The target is a PTS EIIA type-4 domain-containing protein from Lactobacillales.

Target sequence: MKIVVTGHGEFAAGIKSTVELLLGPIEEIKYVNFTAGTTESELDSKFKAILADGGKTVFFCDLFGGTPFKRSVVVSDGNSNAAVVAGCNIGALIEVGIQLKTYPSSAADMAAQLIELSKAGTRSFVKQDITLQPDDDFSDGI

Starting minibinder sequence: HETEAERQQRIRILSRFLTKLAFNYLQLEGAIREQEDPGKAERILAGLRPRFFAIFRLIANGASAKLDEAAARIAELHRDLMALMRKYGVI

The two are predicted to dock like this:
């Protein structure tokens, strides 16, 4: 299973920096920037090269409807081994990134997991959070 | 014998644990860098980072014996991180 992190400017490079700080290089995560100097054709070529092995692949894009998202959808059209998600979240990426080498399920299942983990990981400060440091809250039922 | 379903569930649980410890490390990093000189802060943090990578390799292998070792190392890292977080006033 592969994940392609892609977004505008240095989005993918910034995500790469954080992931590798914590876990070192993860071979299954590919990082593709879409900068001012990047053409759609170049972006398509990189995505097609990643998909060429026929392996399960999830595109994890910065923004819904942006160029990286649109090209990911176009390049993966008709490919049941690919899925596309927007709203890339670093906590979701780290958690599933640990699992990629042995991930047993479909690209669609991974996409659903990334969406769920992204929603769960995006939280607001709450005043009663002064007590959230109890190990039980961090354990999440483990 | 552990089933394939049980083994995959363990991988998910251990992955979640390691991710929580990674977030604890990031909170601790801020506190250490505020309270210690840059050289000492880096020595402490550089001692922790390879342990994350080692645990990741065990989980990524996915064999039951490797997952047993990953669980043991997670428990050790958790204890050491909590002790440091208390020392630096994060918890």
């Amino acid at each position: 299973m592969k994940i392609v992190v892609t977004g505008h400017g240095e989005f993918a490079a910034g995500i790469k920096s954080t992931v590798e700080l914590l876990l070192g290089p993860i071979e299954e995560i590919k990082y593709v920037n879409f900068t001012a100097g990047t053409t759609e054709s170049e972006l398509d070529s990189k995505f097609k090269a990643i998909l060429a092995d026929g392996g399960k692949t999830v595109f994890f894009c910065d923004l819904f409807g942006g160029t990286p998202f649109k090209r990911s959808v176009v390049v993966s059209d008709g490919n049941s081994n690919a899925a596309v998600v927007a709203g890339c979240n670093i906590g979701a990426l780290i958690e599933v990134g640990i699992q990629l080498k042995t991930y047993p399920s479909s690209a669609a299942d991974m996409a659903a997991q990334l969406i769920e983990l992204s929603k769960a990981g995006t939280r607001s400060f709450v005043k009663q959070d002064i007590t959230l440091q109890p190990d039980d809250d961090f354990s999440d039922g483990i | 014998h552990e089933t394939e379903a049980e083994r995959q569930q363990r991988i998910r649980i251990l992955s979640r644990f390691l991710t929580k410890l990674a977030f604890n490390y990031l909170q601790l990093e801020g506190a250490i860098r505020e309270q210690e000189d840059p050289g000492k802060a880096e020595r402490i943090l550089a001692g922790l980072r390879p342990r994350f990578f080692a645990i990741f390799r065990l989980i990524a292998n996915g064999a039951s014996a490797k997952l047993d070792e990953a669980a043991a190392r997670i428990a050790e890292l958790h204890r050491d991180l909590m002790a440091l977080m208390r020392k630096y006033g994060v918890i």

Every structure and effect described here comes from a computed prediction of the interface, not from measurement.

## Design 1

The model suggests that mutating the binder's phenylalanine 56 to isoleucine lowers affinity. The mutation replaces an aromatic ring in helix 2 with a smaller, branched side chain. Neither version is placed reliably on the target, so contacts cannot explain the decline. The starting binder remains the parent sequence, the best so far and the basis for the next mutation.

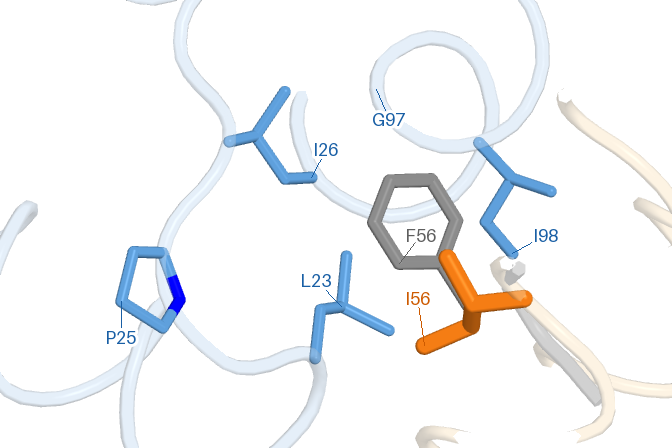
Phenylalanine 56 to isoleucine, with the old side chain gray, the new one orange, and target residues including Leu23, Ile26 and Ile98 blue. Dashes in these pictures mark polar contacts in a single prediction; the text counts only contacts that most of the models share.

## Design 2

With serine 15 changed to isoleucine, the binder is a weaker predicted hit than the parent sequence. A small polar side chain in helix 1 becomes bulky and hydrophobic, but its partners on the target are uncertain in both versions. Serine stays.

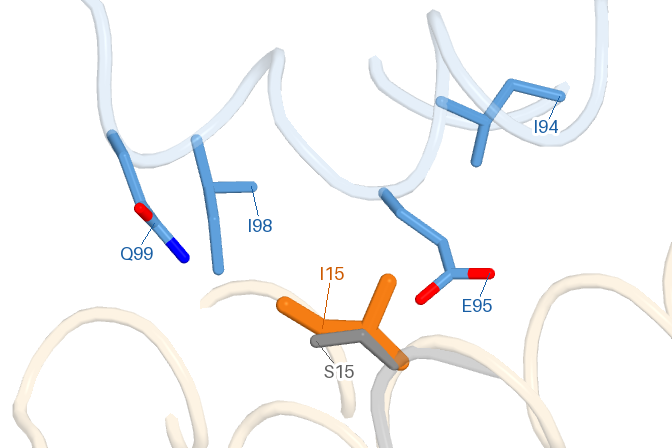
Serine 15 to isoleucine near target Ile98 and Gln99, with the old binder overlaid on the new pose.

## Design 3

Applied to the parent sequence, threonine 19 to isoleucine is predicted to disfavor binding. This helix 1 residue keeps its branched shape but loses its hydroxyl. Without a dependable model of either complex the cause remains open, and threonine is retained.

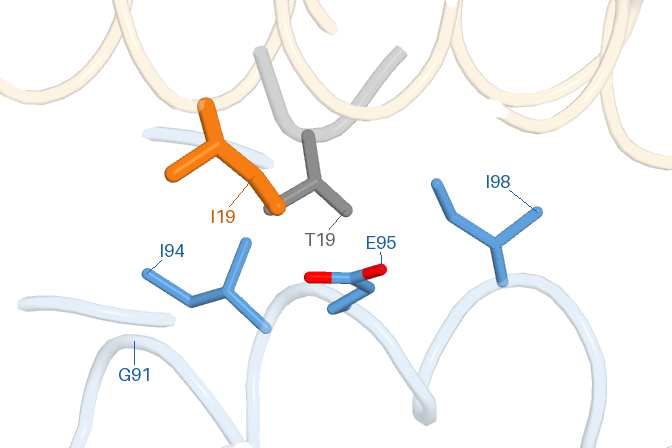
Threonine 19 to isoleucine, with target Gly91, Ile94, Glu95 and Ile98.

## Design 4

Arginine 16 to lysine gives essentially no change in predicted binding. Both residues put a long, positively charged side chain on helix 1, and neither yields a well-defined complex. The parent sequence keeps arginine.

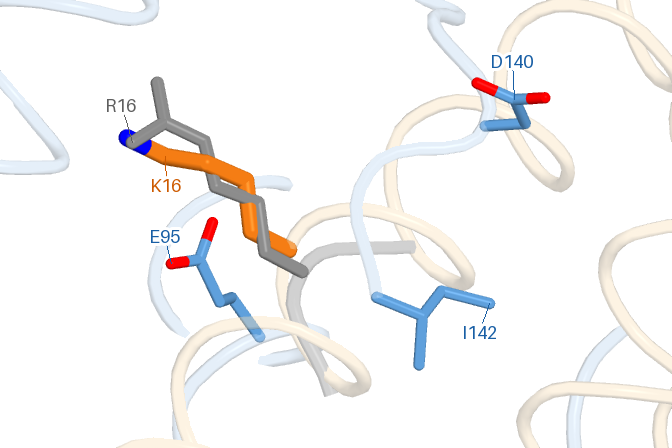
Arginine 16 to lysine, with target Glu95, Asp140 and Ile142.

## Design 5

The model suggests that arginine 49 to tyrosine leaves affinity lower than before. Helix 2 trades a flexible, charged side chain for a neutral ring. The binder's placement stays too uncertain to identify a lost interaction, and the mutation is dropped.

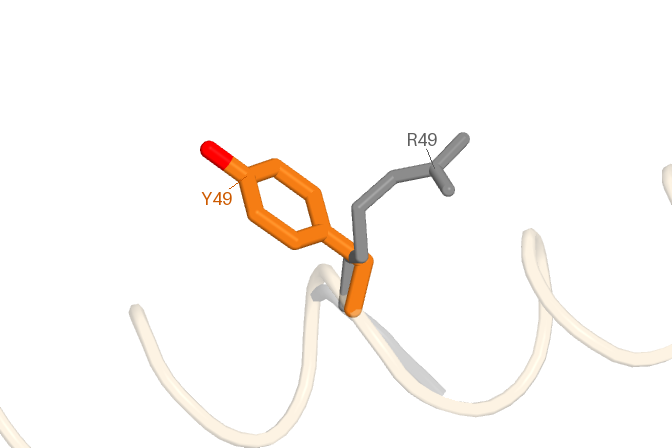
Arginine 49 to tyrosine, with the old binder overlaid on the new pose and no target residue close enough to draw.

## Design 6

The binder carrying leucine 18 to tryptophan is expected to bind more weakly than the parent sequence. The large indole may be hard to accommodate on helix 1, though neither complex is modelled well enough to tell. Leucine stays.

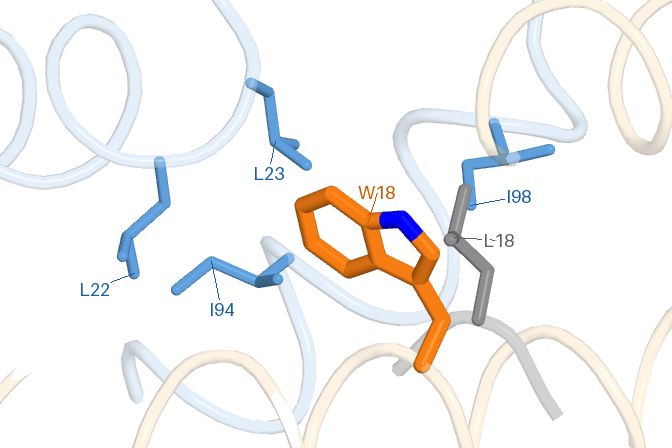
Leucine 18 to tryptophan, with target Leu22, Leu23, Ile94 and Ile98.

## Design 7

In the parent sequence, alanine 22 to phenylalanine disfavors predicted binding. Adding a ring to this small helix 1 residue could crowd its neighbors, but the binding geometry is unresolved before and after. Alanine is kept.

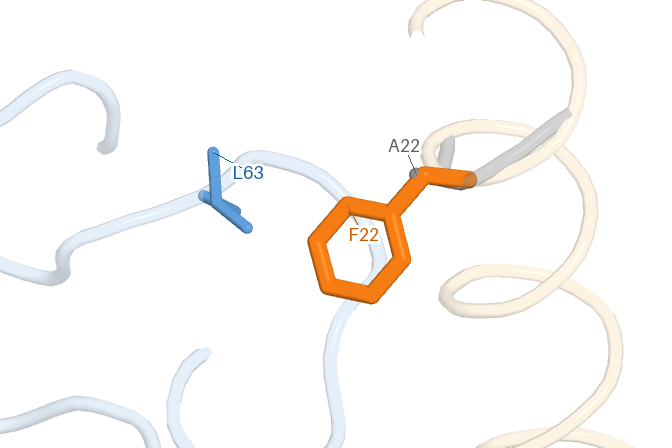
Alanine 22 to phenylalanine near target Leu63, with the old binder overlaid on the new pose.

## Design 8

Phenylalanine 53 to histidine gives a far better predicted binder. The complex now has a well-defined arrangement, in which the binder's His53, on helix 2, hydrogen bonds to the backbone of target Leu21 and Gly24 and rests against target Leu23 and Gly24.

Here a target helix gives way to a loop, and such helix ends often leave backbone groups without partners. Histidine offers a flat ring, as phenylalanine does, but its nitrogens can also satisfy those groups. These directional bonds plausibly fix the binder in place. This design becomes the parent sequence.

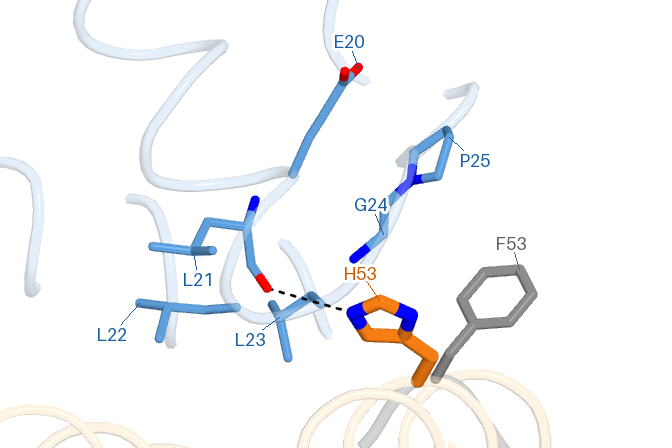
Phenylalanine 53 to histidine, with the target stretch from Glu20 to Pro25.

## Design 9

According to the model, threonine 19 to valine lowers affinity. Both side chains lie against target Ile94 and Glu95, and binder Leu18 even gains contact with target Leu23, so the contacts do not account for the loss. Because valine nearly matches threonine in shape, the hydroxyl may be what suits this site beside a glutamate. Threonine stays.

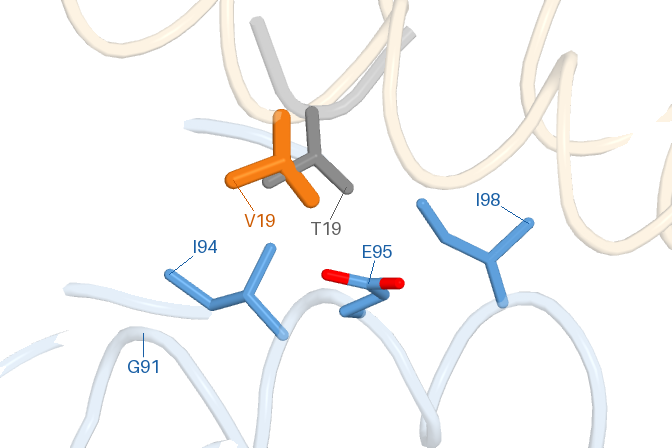
Threonine 19 to valine, with target Gly91, Ile94, Glu95 and Ile98.

## Design 10

With arginine 16 changed to histidine, the binder is predicted to be comparable to the parent sequence. Arginine forms a salt bridge with target Glu95, whereas histidine forms a hydrogen bond and still lies against it. Binder Ile74 and Ala75 also gain contact with target Phe138. These changes may balance out, and arginine is retained.

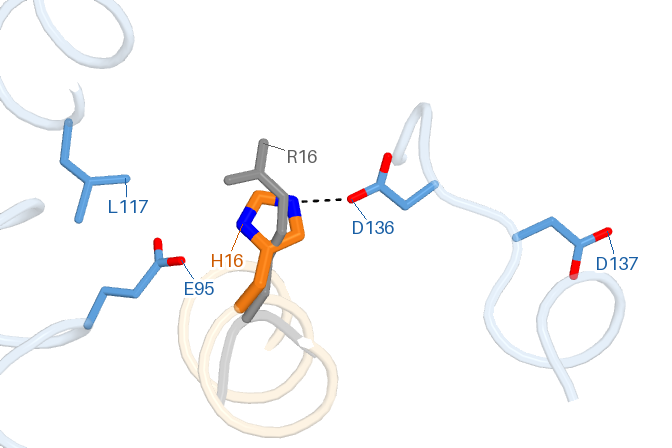
Arginine 16 to histidine, with target Glu95, Leu117, Asp136 and Asp137.

## Design 11

Applied to the parent sequence, phenylalanine 56 to tyrosine is predicted to favor binding. The ring keeps its contacts with target Ile26 and Ile98 and now reaches target Leu23 as well. A longer aromatic side chain seems to cover this hydrophobic patch more fully, which would also fit the poorer result with the shorter isoleucine. Tyr56 joins His53 in the parent sequence.

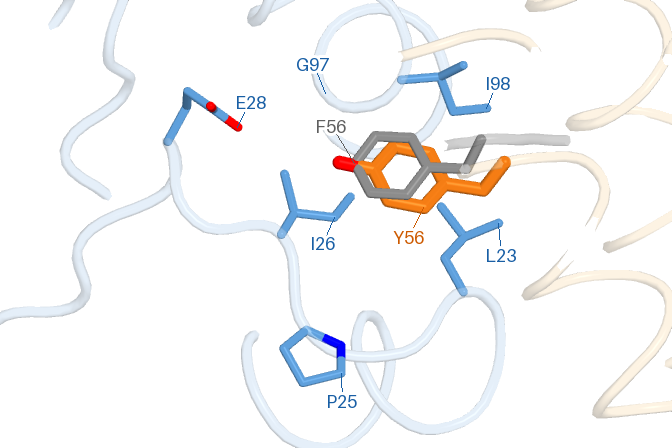
Phenylalanine 56 to tyrosine, with target residues including Leu23, Ile26, Glu28 and Ile98.

## Design 12

Phenylalanine 52 to leucine yields a better binder in the model. Either side chain on helix 2 only grazes target Leu22 and Leu23, and binder Phe23 loses its contact with target Gly91. No new contact explains the gain, although a smaller residue might help the neighboring binder His53 settle. Leu52 is carried forward in the parent sequence.

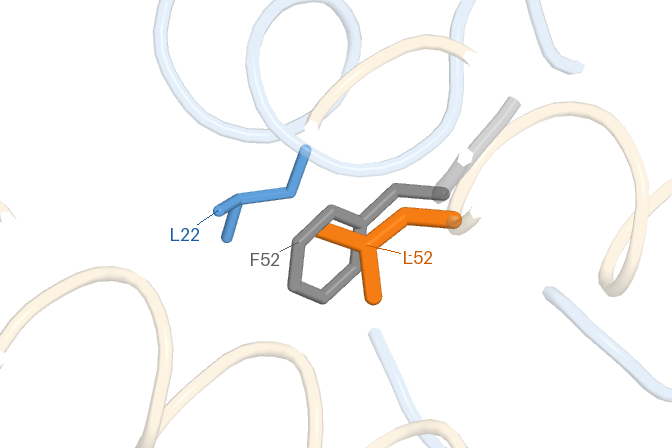
Phenylalanine 52 to leucine, with target Leu22.

## Design 13

The model suggests that arginine 16 to asparagine leaves affinity far lower than before. The salt bridge to target Glu95 becomes a hydrogen bond, but histidine makes the same exchange without penalty in an earlier parent sequence, so lost charge alone is an unlikely explanation. Asparagine's shorter reach and low helix propensity may contribute. Arginine stays.

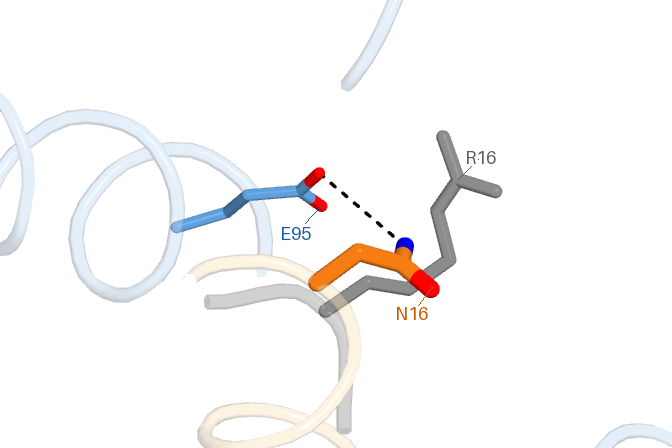
Arginine 16 to asparagine, with target Glu95.

## Design 14

The binder carrying phenylalanine 17 to alanine is expected to bind about as well as the parent sequence. The helix 1 ring leans on target Ile142, while alanine merely brushes target Phe138. Contact with this end of the target chain therefore appears to contribute little. The mutation is not adopted.

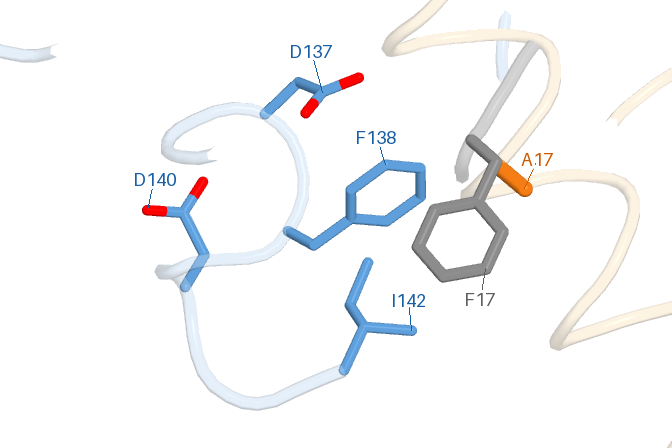
Phenylalanine 17 to alanine, with target Asp137, Phe138, Asp140 and Ile142.

## Design 15

In the parent sequence, threonine 19 to histidine strongly disfavors predicted binding. Histidine still meets target Ile94 and Glu95, but binder Arg16, one helical turn away, no longer packs against that glutamate. The larger ring may crowd a site suited to a small polar residue. Threonine is kept.

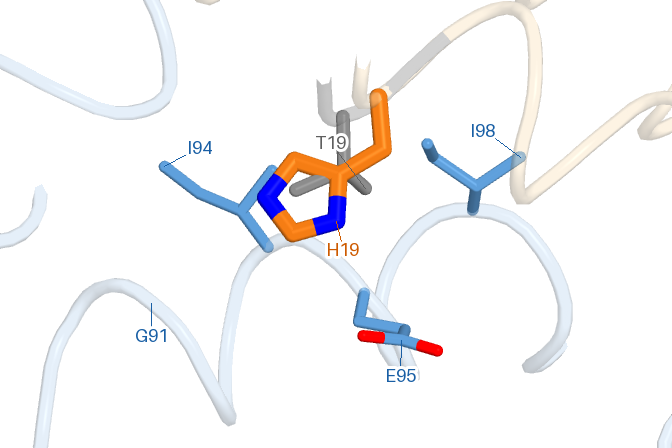
Threonine 19 to histidine, with target Gly91, Ile94, Glu95 and Ile98.

## Design 16

Phenylalanine 17 to tyrosine produces no clear change in computed binding. Tyrosine keeps the contact with target Ile142, adds target Asp137 and Phe138, and hydrogen bonds to the backbone of that aspartate. Binder Met82 also reaches target Pro134, while binder Arg16 loses its salt bridge to target Glu95. The gains and the loss may cancel, or each may matter little. Phenylalanine stays.

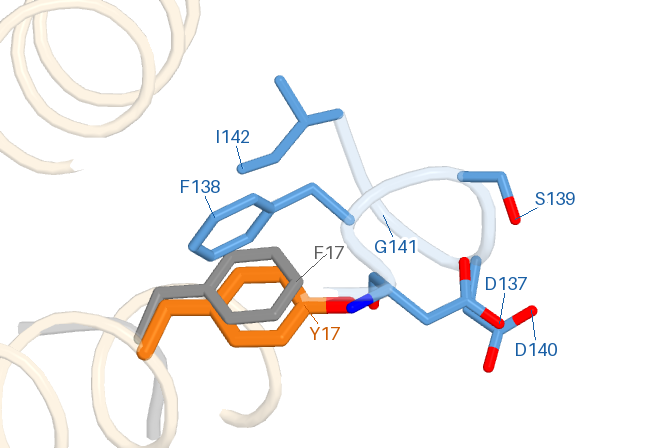
Phenylalanine 17 to tyrosine, with the target stretch from Asp137 to Ile142.

## Design 17

The model suggests that isoleucine 13 to lysine leaves affinity about where it was. Isoleucine, on helix 1, has no consistent target partner, whereas lysine extends to target Gly141. Binder Phe23 also regains contact with target Gly91. Neither addition appears to matter much, and the parent sequence is unchanged.

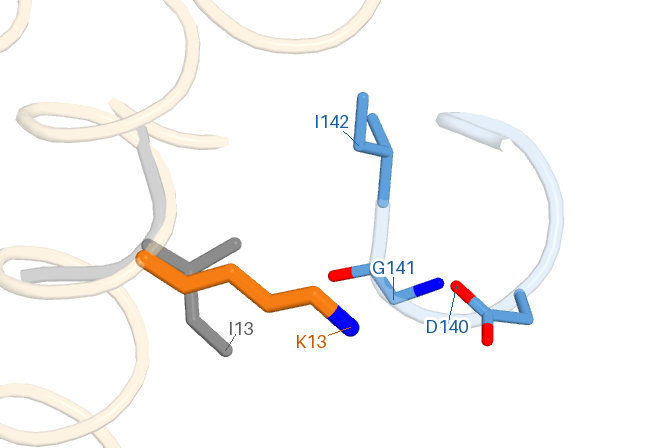
Isoleucine 13 to lysine, with target Asp140, Gly141 and Ile142.

## Design 18

With serine 15 changed to alanine, the binder is a predicted hit comparable to the parent sequence. Both residues fit against target Ile98 and Gln99, and binder Leu21 picks up a contact with target Phe138. Given the earlier decline with isoleucine, small size seems more important here than the hydroxyl. Serine is retained.

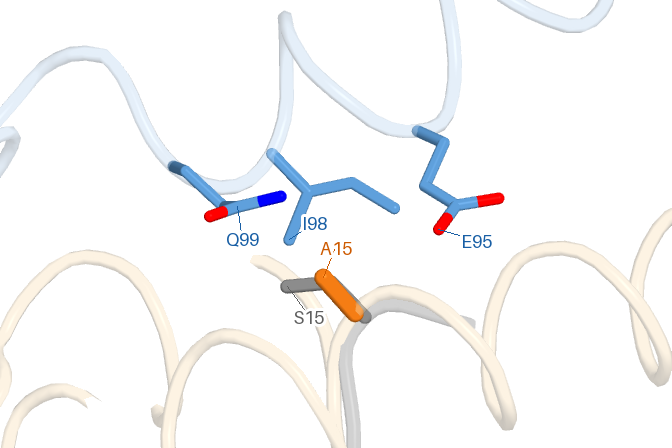
Serine 15 to alanine, with target Glu95, Ile98 and Gln99.

## Design 19

Applied to the parent sequence, histidine 53 to tyrosine is predicted to disfavor binding. Tyrosine still rests on target Leu23 and Gly24, but the backbone hydrogen bonds to target Leu21 and Gly24 disappear, and binder Tyr56 loses contact with target Leu23. New contacts from binder Leu21 to target Phe138 and from binder Phe23 to target Gly91 do not compensate. As with phenylalanine, a ring without suitably placed hydrogen-bonding atoms appears insufficient. Histidine stays.

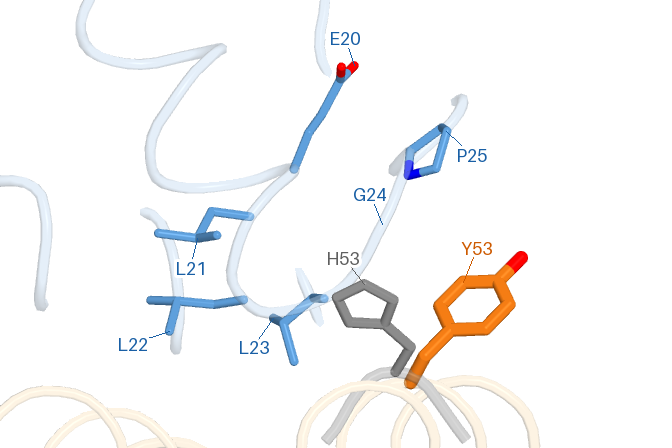
Histidine 53 to tyrosine, with the target stretch from Glu20 to Pro25.

## What the target asks of a binder

The best of the series is design 12, which combines phenylalanine 52 to leucine, phenylalanine 53 to histidine and phenylalanine 56 to tyrosine. Its interface is modelled with confidence, and its predicted binding is far better than that of the start.

Final sequence: HETEAERQQRIRILSRFLTKLAFNYLQLEGAIREQEDPGKAERILAGLRPRLHAIYRLIANGASAKLDEAAARIAELHRDLMALMRKYGVI

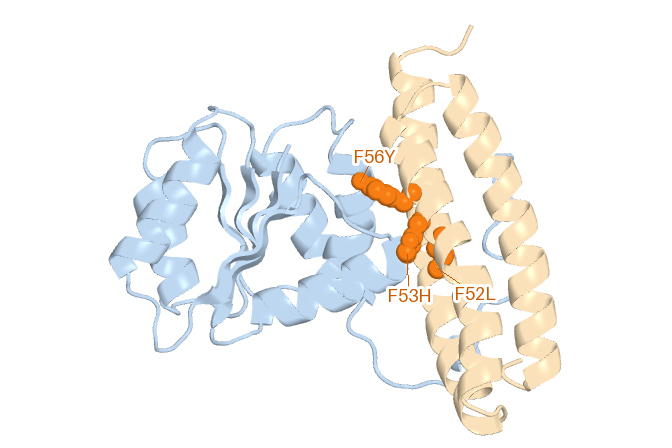
The final complex, with the target pale blue, the binder pale orange and the side chains that differ from the start as orange spheres.

On binder helix 2, the predictions favor histidine at position 53 to hydrogen bond with the backbone of target Leu21 and Gly24, and tyrosine at 56 to span target Leu23, Ile26 and Ile98. At the peripheral position 52, they prefer leucine to phenylalanine.

On binder helix 1, they favor a small residue at 15 against target Ile98 and Gln99, and threonine at 19 against target Ile94 and Glu95. Arginine at 16 pairs with that glutamate, with lysine and histidine comparable where tested. Binder Leu18 adds hydrophobic contact with target Leu23 and Ile98, while binder Ala22, Tyr25 and Leu26 gather around target Leu22.

The predictions argue against phenylalanine or tyrosine at binder position 53, asparagine at 16, and valine, isoleucine or histidine at 19. Added bulk at 15, 18 or 22, tyrosine at 49 and isoleucine at 56 also fare worse, though only tested in binders of uncertain placement. Extra contacts from binder positions 13 and 17 to the target's C-terminal tail bring no predicted gain. The favored binder covers the target's hydrophobic patch closely and supplies hydrogen bonds to the backbone at its edge.